Client: The target is a DDE domain-containing transposase of the IS204/IS1001/IS1096/IS1165 family, from Ferrimicrobium acidiphilum.

Its sequence, possibly just one domain, is: MADPFHLIKIANTRLDETRRRVQQNILGHRGRGGDPLYRIRRLLNMAKEKLTEGANDKLTRFLEAGDPDNEVATSWRAKESLRELYTYRDPDLARDHLDALISDFTDNQRPPEVQLLGRTLKSWHDEIPAQ

The starting 71-residue minibinder is: MSNLSDKQSIRLAFRLFPMFANGEVSPFPKEEQKILLEILKELYEKRKDKFGSMEWMLDEGIAKAEKKVAQ

Co-folded model of the target and the binder:
């Protein structure tokens, strides 16, 4: 069974991969200096509730500047949605939440890194022993 | 629906959402798809603030479902 720390680490890895891919696309059409996505790389991996107001403003502005198709923003929201799953005390709500996440993340229109995260969640769901 | 608790409504929305996201409503007559979509929208929109970090997913998924049902 996957523990929360492991799954969140995987989600942050997928998020970093999304950022790097989008960043590389932007660099191919723009100069290297001042890449807004690189400047927020650490903020993206932080838990939402630990962001100061100033950090959250920076995250928002730099996503607007560097993430025109909202791919990094989507991957960040996917990670945060997965983190919220682990706050539920009701196992039935948690299961319904997880099923919804898997269905959304594996949608063909989601960033490929989010789709991979969705497939990872699905495989862990399928491997959980009946208790 | 007026007698469902917020928790019951959220759970039902999370069970109904995958039917649209996975294309499981596609075999239903369009009128039934519209009814199911209106149910999902009512469960979600009346308590939107209670969906936490899932709000973005529901917003986008419902918008996508509206386009598909209108076809």
């Amino acid at each position: 069974m996957a523990d929360p720390f492991h799954l969140i680490k995987i989600a942050n890895t997928r998020l970093d991969e999304t950022r790097r891919r989008v960043q590389q696309n932007i660099l191919g059409h723009r100069g290297r200096g001042g890449d807004p996505l690189y400047r927020i790389r650490r903020l993206l991996n932080m838990a939402k509730e630990k962001l100061t107001e100033g950090a959250n403003d920076k995250l928002t502005r730099f996503l607007e500047a560097g993430d025109p198709d909202n791919e990094v923003a989507t991957s960040w929201r996917a990670k945060e949605s997965l983190r919220e799953l682990y706050t539920y005390r009701d196992p039935d709500l948690a299961r319904d939440h997880l099923d919804a996440l898997i269905s959304d993340f594996t949608d063909n229109q989601r960033p490929p890194e989010v789709q991979l995260l969705g497939r990872t969640l699905k495989s862990w769901h399928d491997e959980i022993p009946a208790q | 629906m007026s007698n469902l608790s917020d928790k019951q409504s959220i759970r039902l929305a999370f069970r109904l959402f995958p039917m649209f996201a996975n294309g499981e409503v596609s075999p239903f007559p369009k009128e039934e798809q519209k009814i199911l979509l209106e149910i999902l929208k009512e469960l979600y929109e009346k308590r939107k603030d209670k969906f936490g970090s899932m709000e973005w997913m529901l917003d986008e998924g419902i918008a996508k479902a509206e386009k598909k049902v209108a076809q």

What is the site like?

Consultant: It is mostly helical. The target's nonpolar L93, A100, L101 and F105 lie among acids such as E84, D96, D104 and D107, with the basic R110 in a loop. Every structure and outcome we discuss is a computational prediction, not an assay result.

Client: Tell me what F to Q at binder position 51 does to affinity for the target.

Consultant: It lowers predicted affinity sharply. F51, in helix 2, only grazes the target's E84, yet the mutant has no reliable binding pose. That slight contact cannot explain the loss; perhaps the ring supports the binder's own fold.

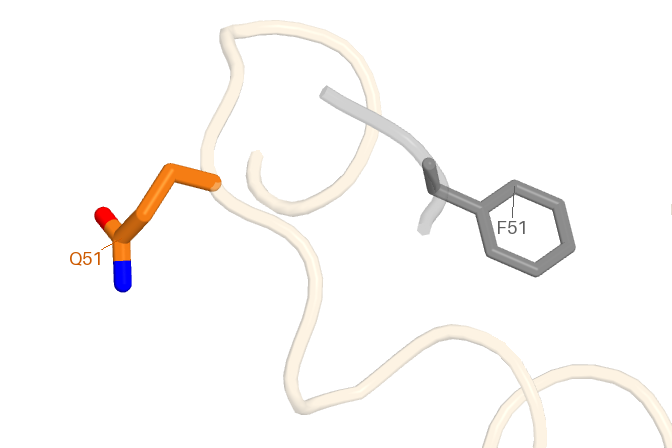
F to Q at position 51, overlaid on the earlier pose, with the old side chain gray, the new one orange and target residues, blue in other close-ups, too distant to draw. Each close-up shows one of several predicted models, with close polar atoms joined by dashes; the text counts only contacts that most of the models share.

Client: Does the mutant with R to N at position 11 and K to L at position 64 bind more tightly than the starting design?

Consultant: No, far less tightly, by prediction. R11 in helix 1 forms a salt bridge with the target's D96, and K64 in helix 3 with its D107. Neutral replacements can form neither, which may be why no convincing pose emerges, though their effects cannot be separated.

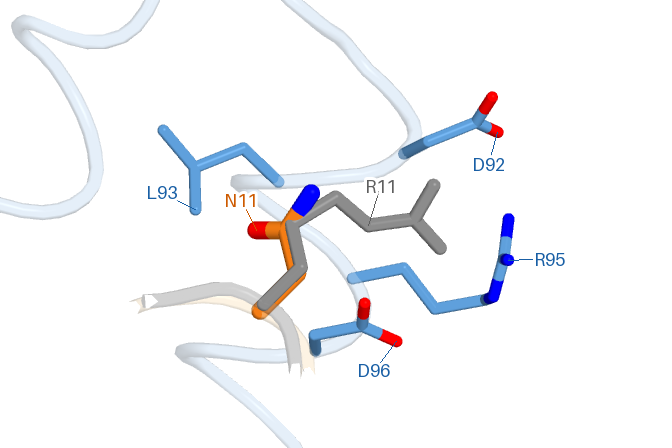
R to N at position 11, overlaid on the earlier pose, with target residues D92, L93, R95 and D96.

Client: Does R to Y at position 15 reduce the binder's affinity?

Consultant: Yes, predicted affinity seems to decrease. R15 in helix 1 rests against the target's D96, while the mutant's placement is uncertain. A flexible, positive side chain probably suits that acid better than a neutral ring.

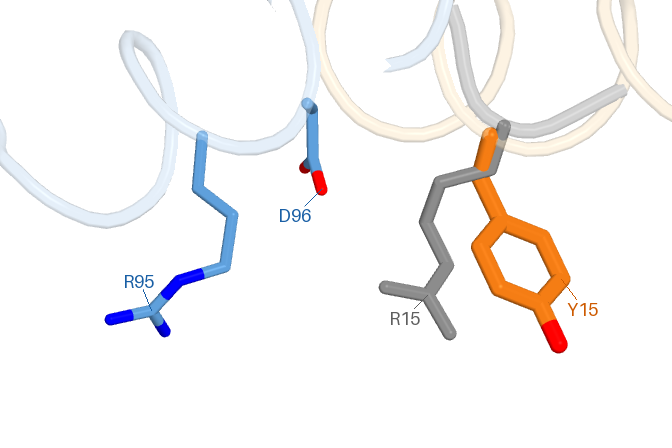
R to Y at position 15, with target residues R95 and D96.

Client: How does N to L at position 22 change affinity?

Consultant: It probably lowers it, the predictions say. N22 in helix 1 hydrogen-bonds to the target's S103. Leucine still touches that serine but cannot make the bond, a likely reason for the loss.

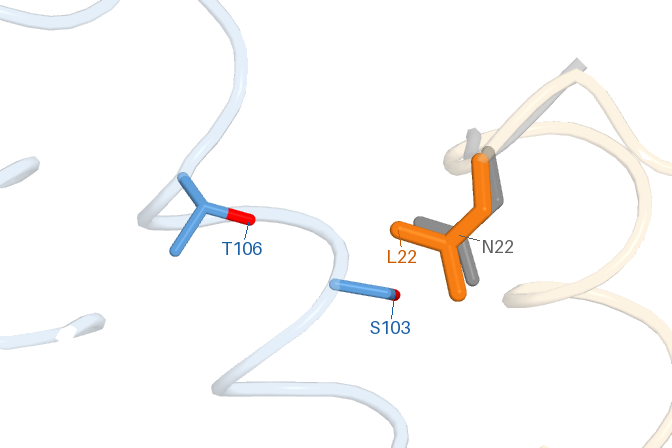
N to L at position 22, with target residues S103 and T106.

Client: Could F to K at position 51 give a tighter hold on the target?

Consultant: No, a much looser hold is predicted, with no dependable pose. Lysine might have complemented the target's E84, yet it fares as badly as glutamine. Both results suggest that helix 2 needs hydrophobic bulk here.

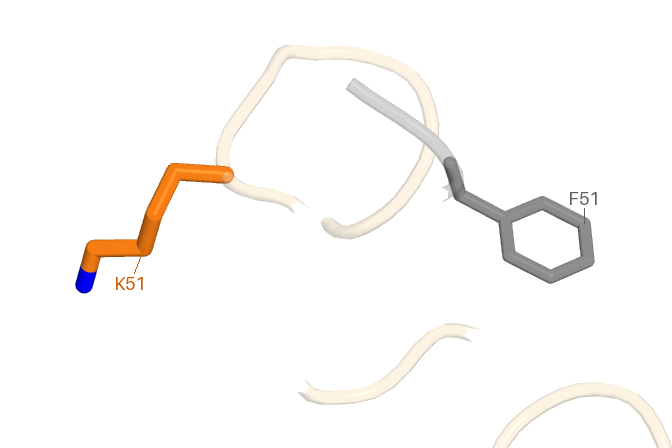
F to K at position 51, overlaid on the earlier pose, with no target residue near enough to draw.

Client: Tell me what A to R at position 21 and I to E at position 35 do to affinity.

Consultant: Together they raise predicted affinity, and this mutant becomes the current lead. In helix 1, A21 touches only the target's S103, whereas arginine also forms salt bridges with its D104 and D107, despite its R110 nearby. The binder's K64 trades its bridge to D107 for a hydrogen bond to the target's Q109. Position 35, in helix 2, makes no lasting target contact either way, so arginine's bridges are a plausible explanation, but neither substitution is isolated.

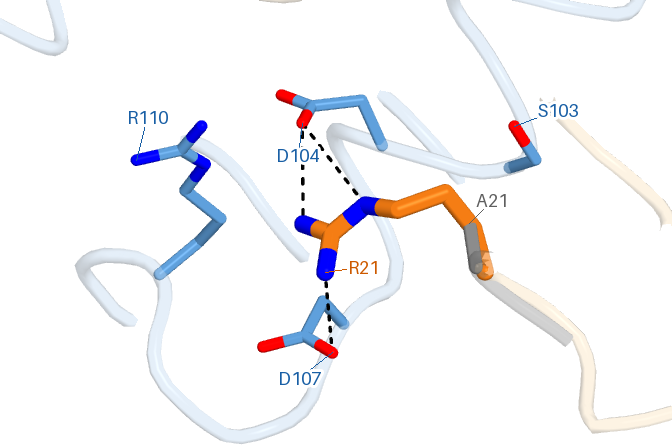
A to R at position 21, with target residues S103, D104, D107 and R110.

Client: Does the mutant with P to Y at position 18 and N to R at position 22 bind more tightly than the current lead?

Consultant: No, it is predicted to bind far less tightly. In helix 1, position 18 shifts from the target's S103 to its D99 and A100, while R22 hydrogen-bonds to S103, which N22 only brushes in the current lead. These contacts don't explain the drop, though two larger side chains may be hard to accommodate.

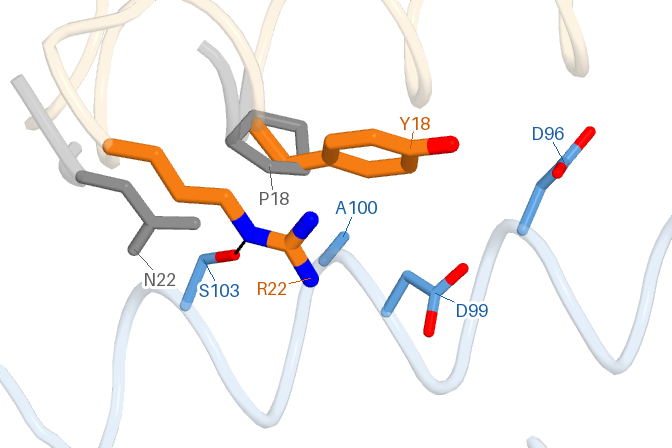
P to Y at position 18 and N to R at position 22, with target residues D96, D99, A100 and S103.

Client: Does G to K at position 52 reduce affinity?

Consultant: No, computed affinity seems to increase, so K52 joins the current lead. This loop glycine hardly reaches the target's E84, whereas lysine lies against it. The binder's S53 also gains packing against E84, and its W56 against the target's F105. Positive charge near an acid may help, although no salt bridge appears.

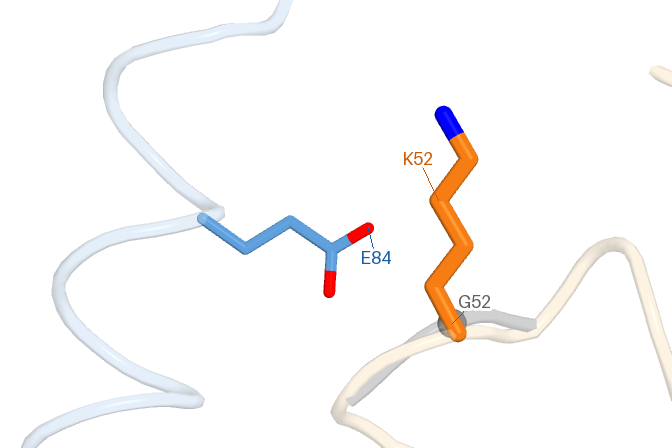
G to K at position 52, with target residue E84.

Client: How does E to I at position 60 change affinity?

Consultant: It probably lowers it, and the predicted drop is large. E60 in helix 3 forms a salt bridge with the target's R110. Isoleucine offers that arginine no charge partner, which may be why the mutant cannot be placed reliably.

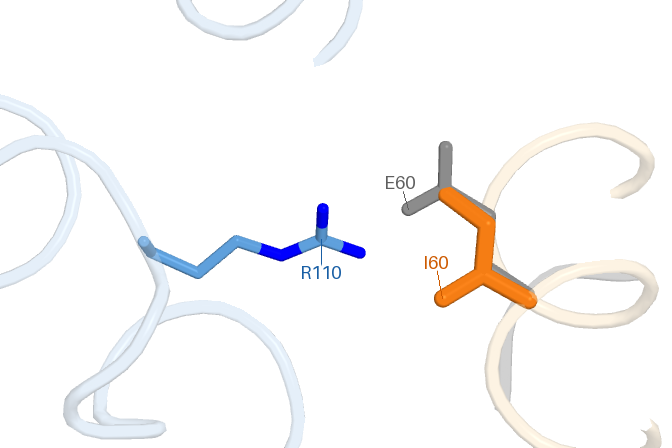
E to I at position 60, with target residue R110.

Client: Could F to V at position 17 with M to Y at position 57 give a tighter hold?

Consultant: No, the modelled hold is far looser, and the pose uncertain. F17 in helix 1 covers the target's A100, and M57 in helix 3 fits against its L101, D104 and F105. Valine may leave a gap, or rigid tyrosine may crowd a space that suits flexible methionine; either could be responsible.

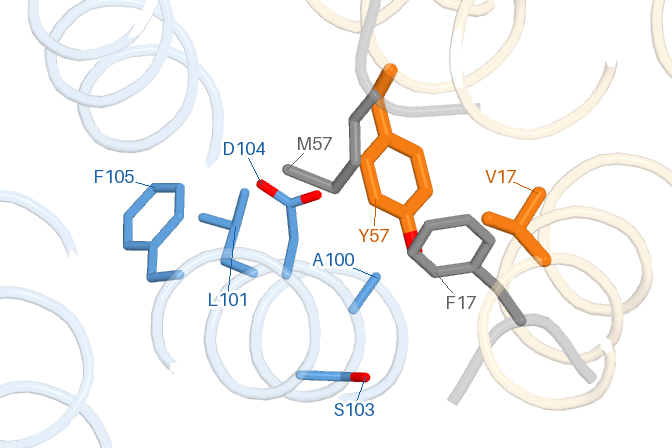
F to V at position 17 and M to Y at position 57, with target residues A100, L101, S103, D104 and F105.

Client: Tell me what P to V at position 18 does to affinity.

Consultant: It raises predicted affinity, and the current lead takes on V18. Valine keeps proline's contact with the target's S103 and adds its D99 and A100. Elsewhere some packing is lost, but the binder's K7 gains a salt bridge to the target's D92. Removing proline may steady helix 1. The earlier tyrosine mutant removes it too, so size or the accompanying R22 may account for the difference.

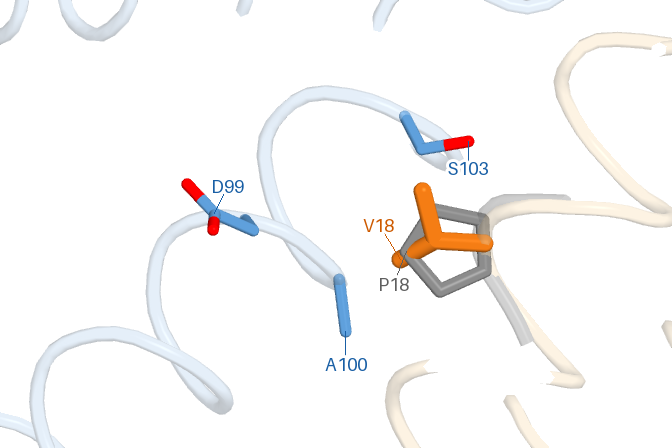
P to V at position 18, with target residues D99, A100 and S103.

Client: Does the mutant with K to Y at position 7 and S to L at position 53 bind more tightly than the current lead?

Consultant: No, much less tightly, as modelled. In helix 1, tyrosine replaces K7's salt bridges to the target's D90 and D92 with a hydrogen bond to D90. In the loop, leucine reaches the target's K48 and E80, but loses serine's side-chain hydrogen bond to its E84 and backbone bond to its S81. Either set of losses could matter.

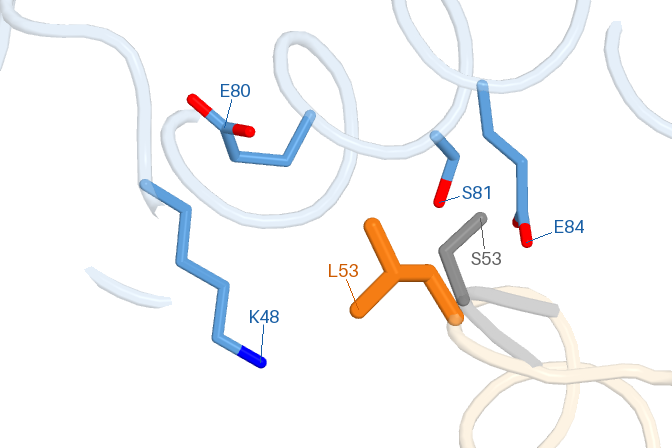
S to L at position 53, with target residues K48, E80, S81 and E84.

Client: Do R to K at position 11 and F to W at position 14 reduce affinity?

Consultant: Yes, predicted affinity seems to decrease. Both sit in helix 1. Arginine bridges the target's D92 and D96, while lysine bridges only D96. Tryptophan keeps phenylalanine's contacts with the target's D96 and A100 and adds its H97. The lost bridge may outweigh the added packing, or the larger ring may itself fit poorly.

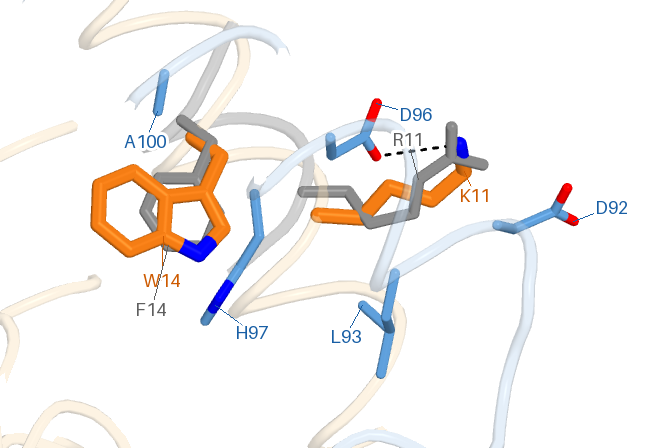
R to K at position 11 and F to W at position 14, with target residues D92, L93, D96, H97 and A100.

Client: How do S to T at position 53 and E to D at position 60 change affinity?

Consultant: They probably lower it greatly, with no trustworthy pose predicted. Both look conservative, but the shorter aspartate may struggle to reach the target's R110, and branched threonine may disturb the loop's hydrogen bonds to the target's S81 and E84. The pairing leaves the cause open.

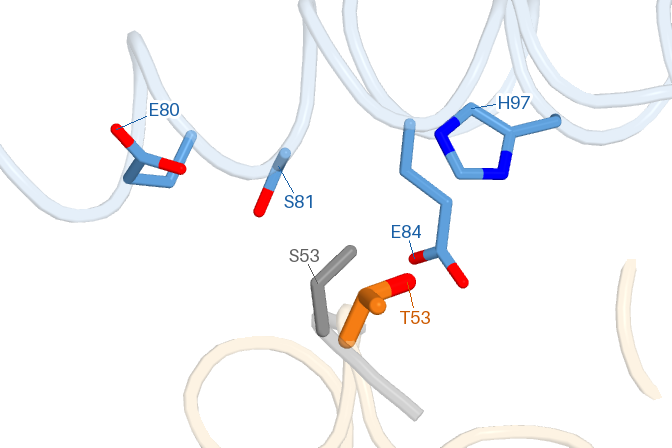
S to T at position 53, overlaid on the earlier pose, with target residues E80, S81, E84 and H97.

Client: Could L to F at position 40 give a tighter hold?

Consultant: No, a looser hold is expected. Neither side chain keeps contact with the target from this spot in helix 2. The binder's K7 loses its bridge to the target's D92 while other residues gain packing, so the effect is presumably indirect.

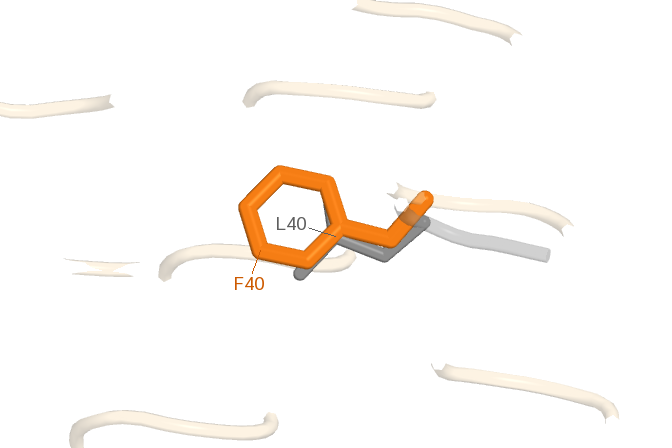
L to F at position 40, with no target residue near enough to draw.

Client: Tell me what S to A at position 53 does to affinity.

Consultant: It leaves predicted affinity about unchanged, so the current lead keeps serine. Alanine loses the side-chain hydrogen bond to the target's E84 but retains the backbone bonds to its S81 and E84, and the binder's M54 adds another to E84. The hydroxyl appears dispensable when those backbone bonds survive.

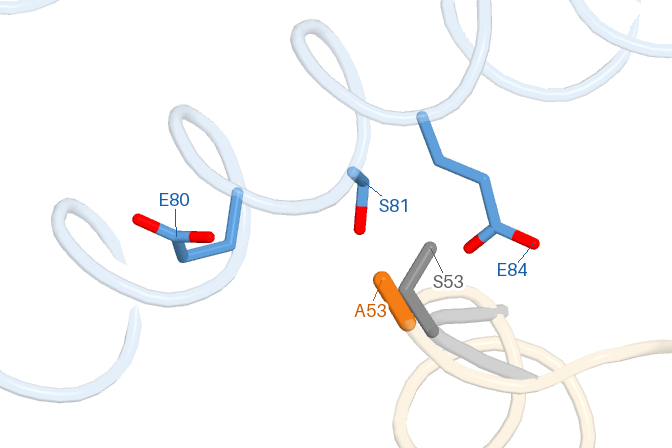
S to A at position 53, with target residues E80, S81 and E84.

Client: Does the mutant with E to A at position 60 bind more tightly than the current lead?

Consultant: No, less tightly, according to the predictions. Alanine scarcely reaches the target's R110, and the salt bridge is gone. The binder's K64 regains its bridge to the target's D107, apparently without making up the loss. As with isoleucine, the result points to glutamate's charge pairing.

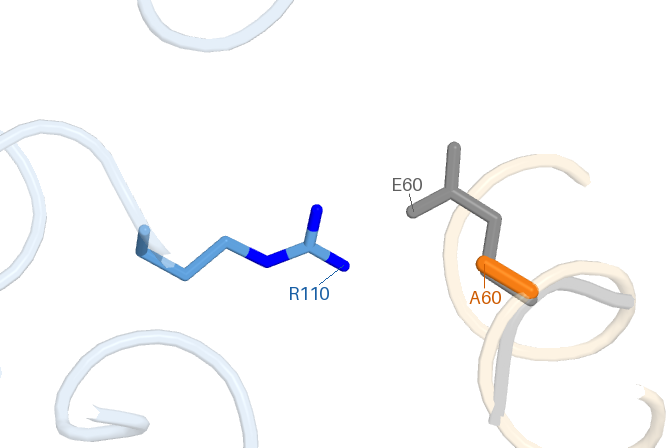
E to A at position 60, with target residue R110.

Client: Does S to E at position 2 reduce affinity?

Consultant: No, computed affinity seems steady, and the current lead stays. This loop position near the binder's N terminus makes no persistent target contact with either side chain.

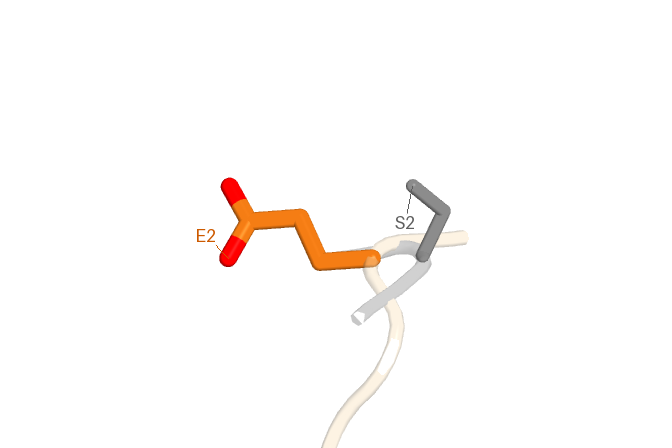
S to E at position 2, with no target residue near enough to draw.

Client: Which design comes out best overall?

Consultant: The one carrying P to V at position 18, A to R at position 21, I to E at position 35 and G to K at position 52. It is predicted to bind far better than the start, with a confidently modelled interface.

Its sequence is: MSNLSDKQSIRLAFRLFVMFRNGEVSPFPKEEQKELLEILKELYEKRKDKFKSMEWMLDEGIAKAEKKVAQ

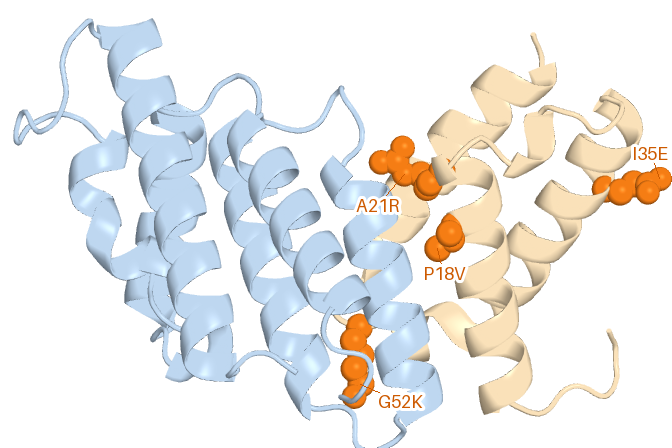
The whole final complex, with the target pale blue, the binder pale orange and side chains that differ from the start as orange spheres.

Client: So what does this target want from a binder?

Consultant: The predictions favor positive side chains along helix 1, facing the target's acids: K7 pairs with its D90 and D92, R11 with D92 and D96, R15 with D96, and R21 with D104 and D107. Between them, the binder's aromatic F14 and F17 and compact V18 cover the target's A100, while its polar N22 hydrogen-bonds to the target's S103.

In the binder's loop, they favor lysine at 52, although its contact with the target's E84 does not persist in the final model, and a small serine or alanine at 53. In helix 3, hydrophobic M54 and M57 meet the target's L101, W56 lies against its T74, R77 and R110, and glutamate at 60 pairs with R110.

They argue against removing those charge pairs, putting polar residues at 51 or introducing phenylalanine at 40. Larger side chains at 14, 18, 53 and 57 also look risky, though that evidence comes only from paired substitutions.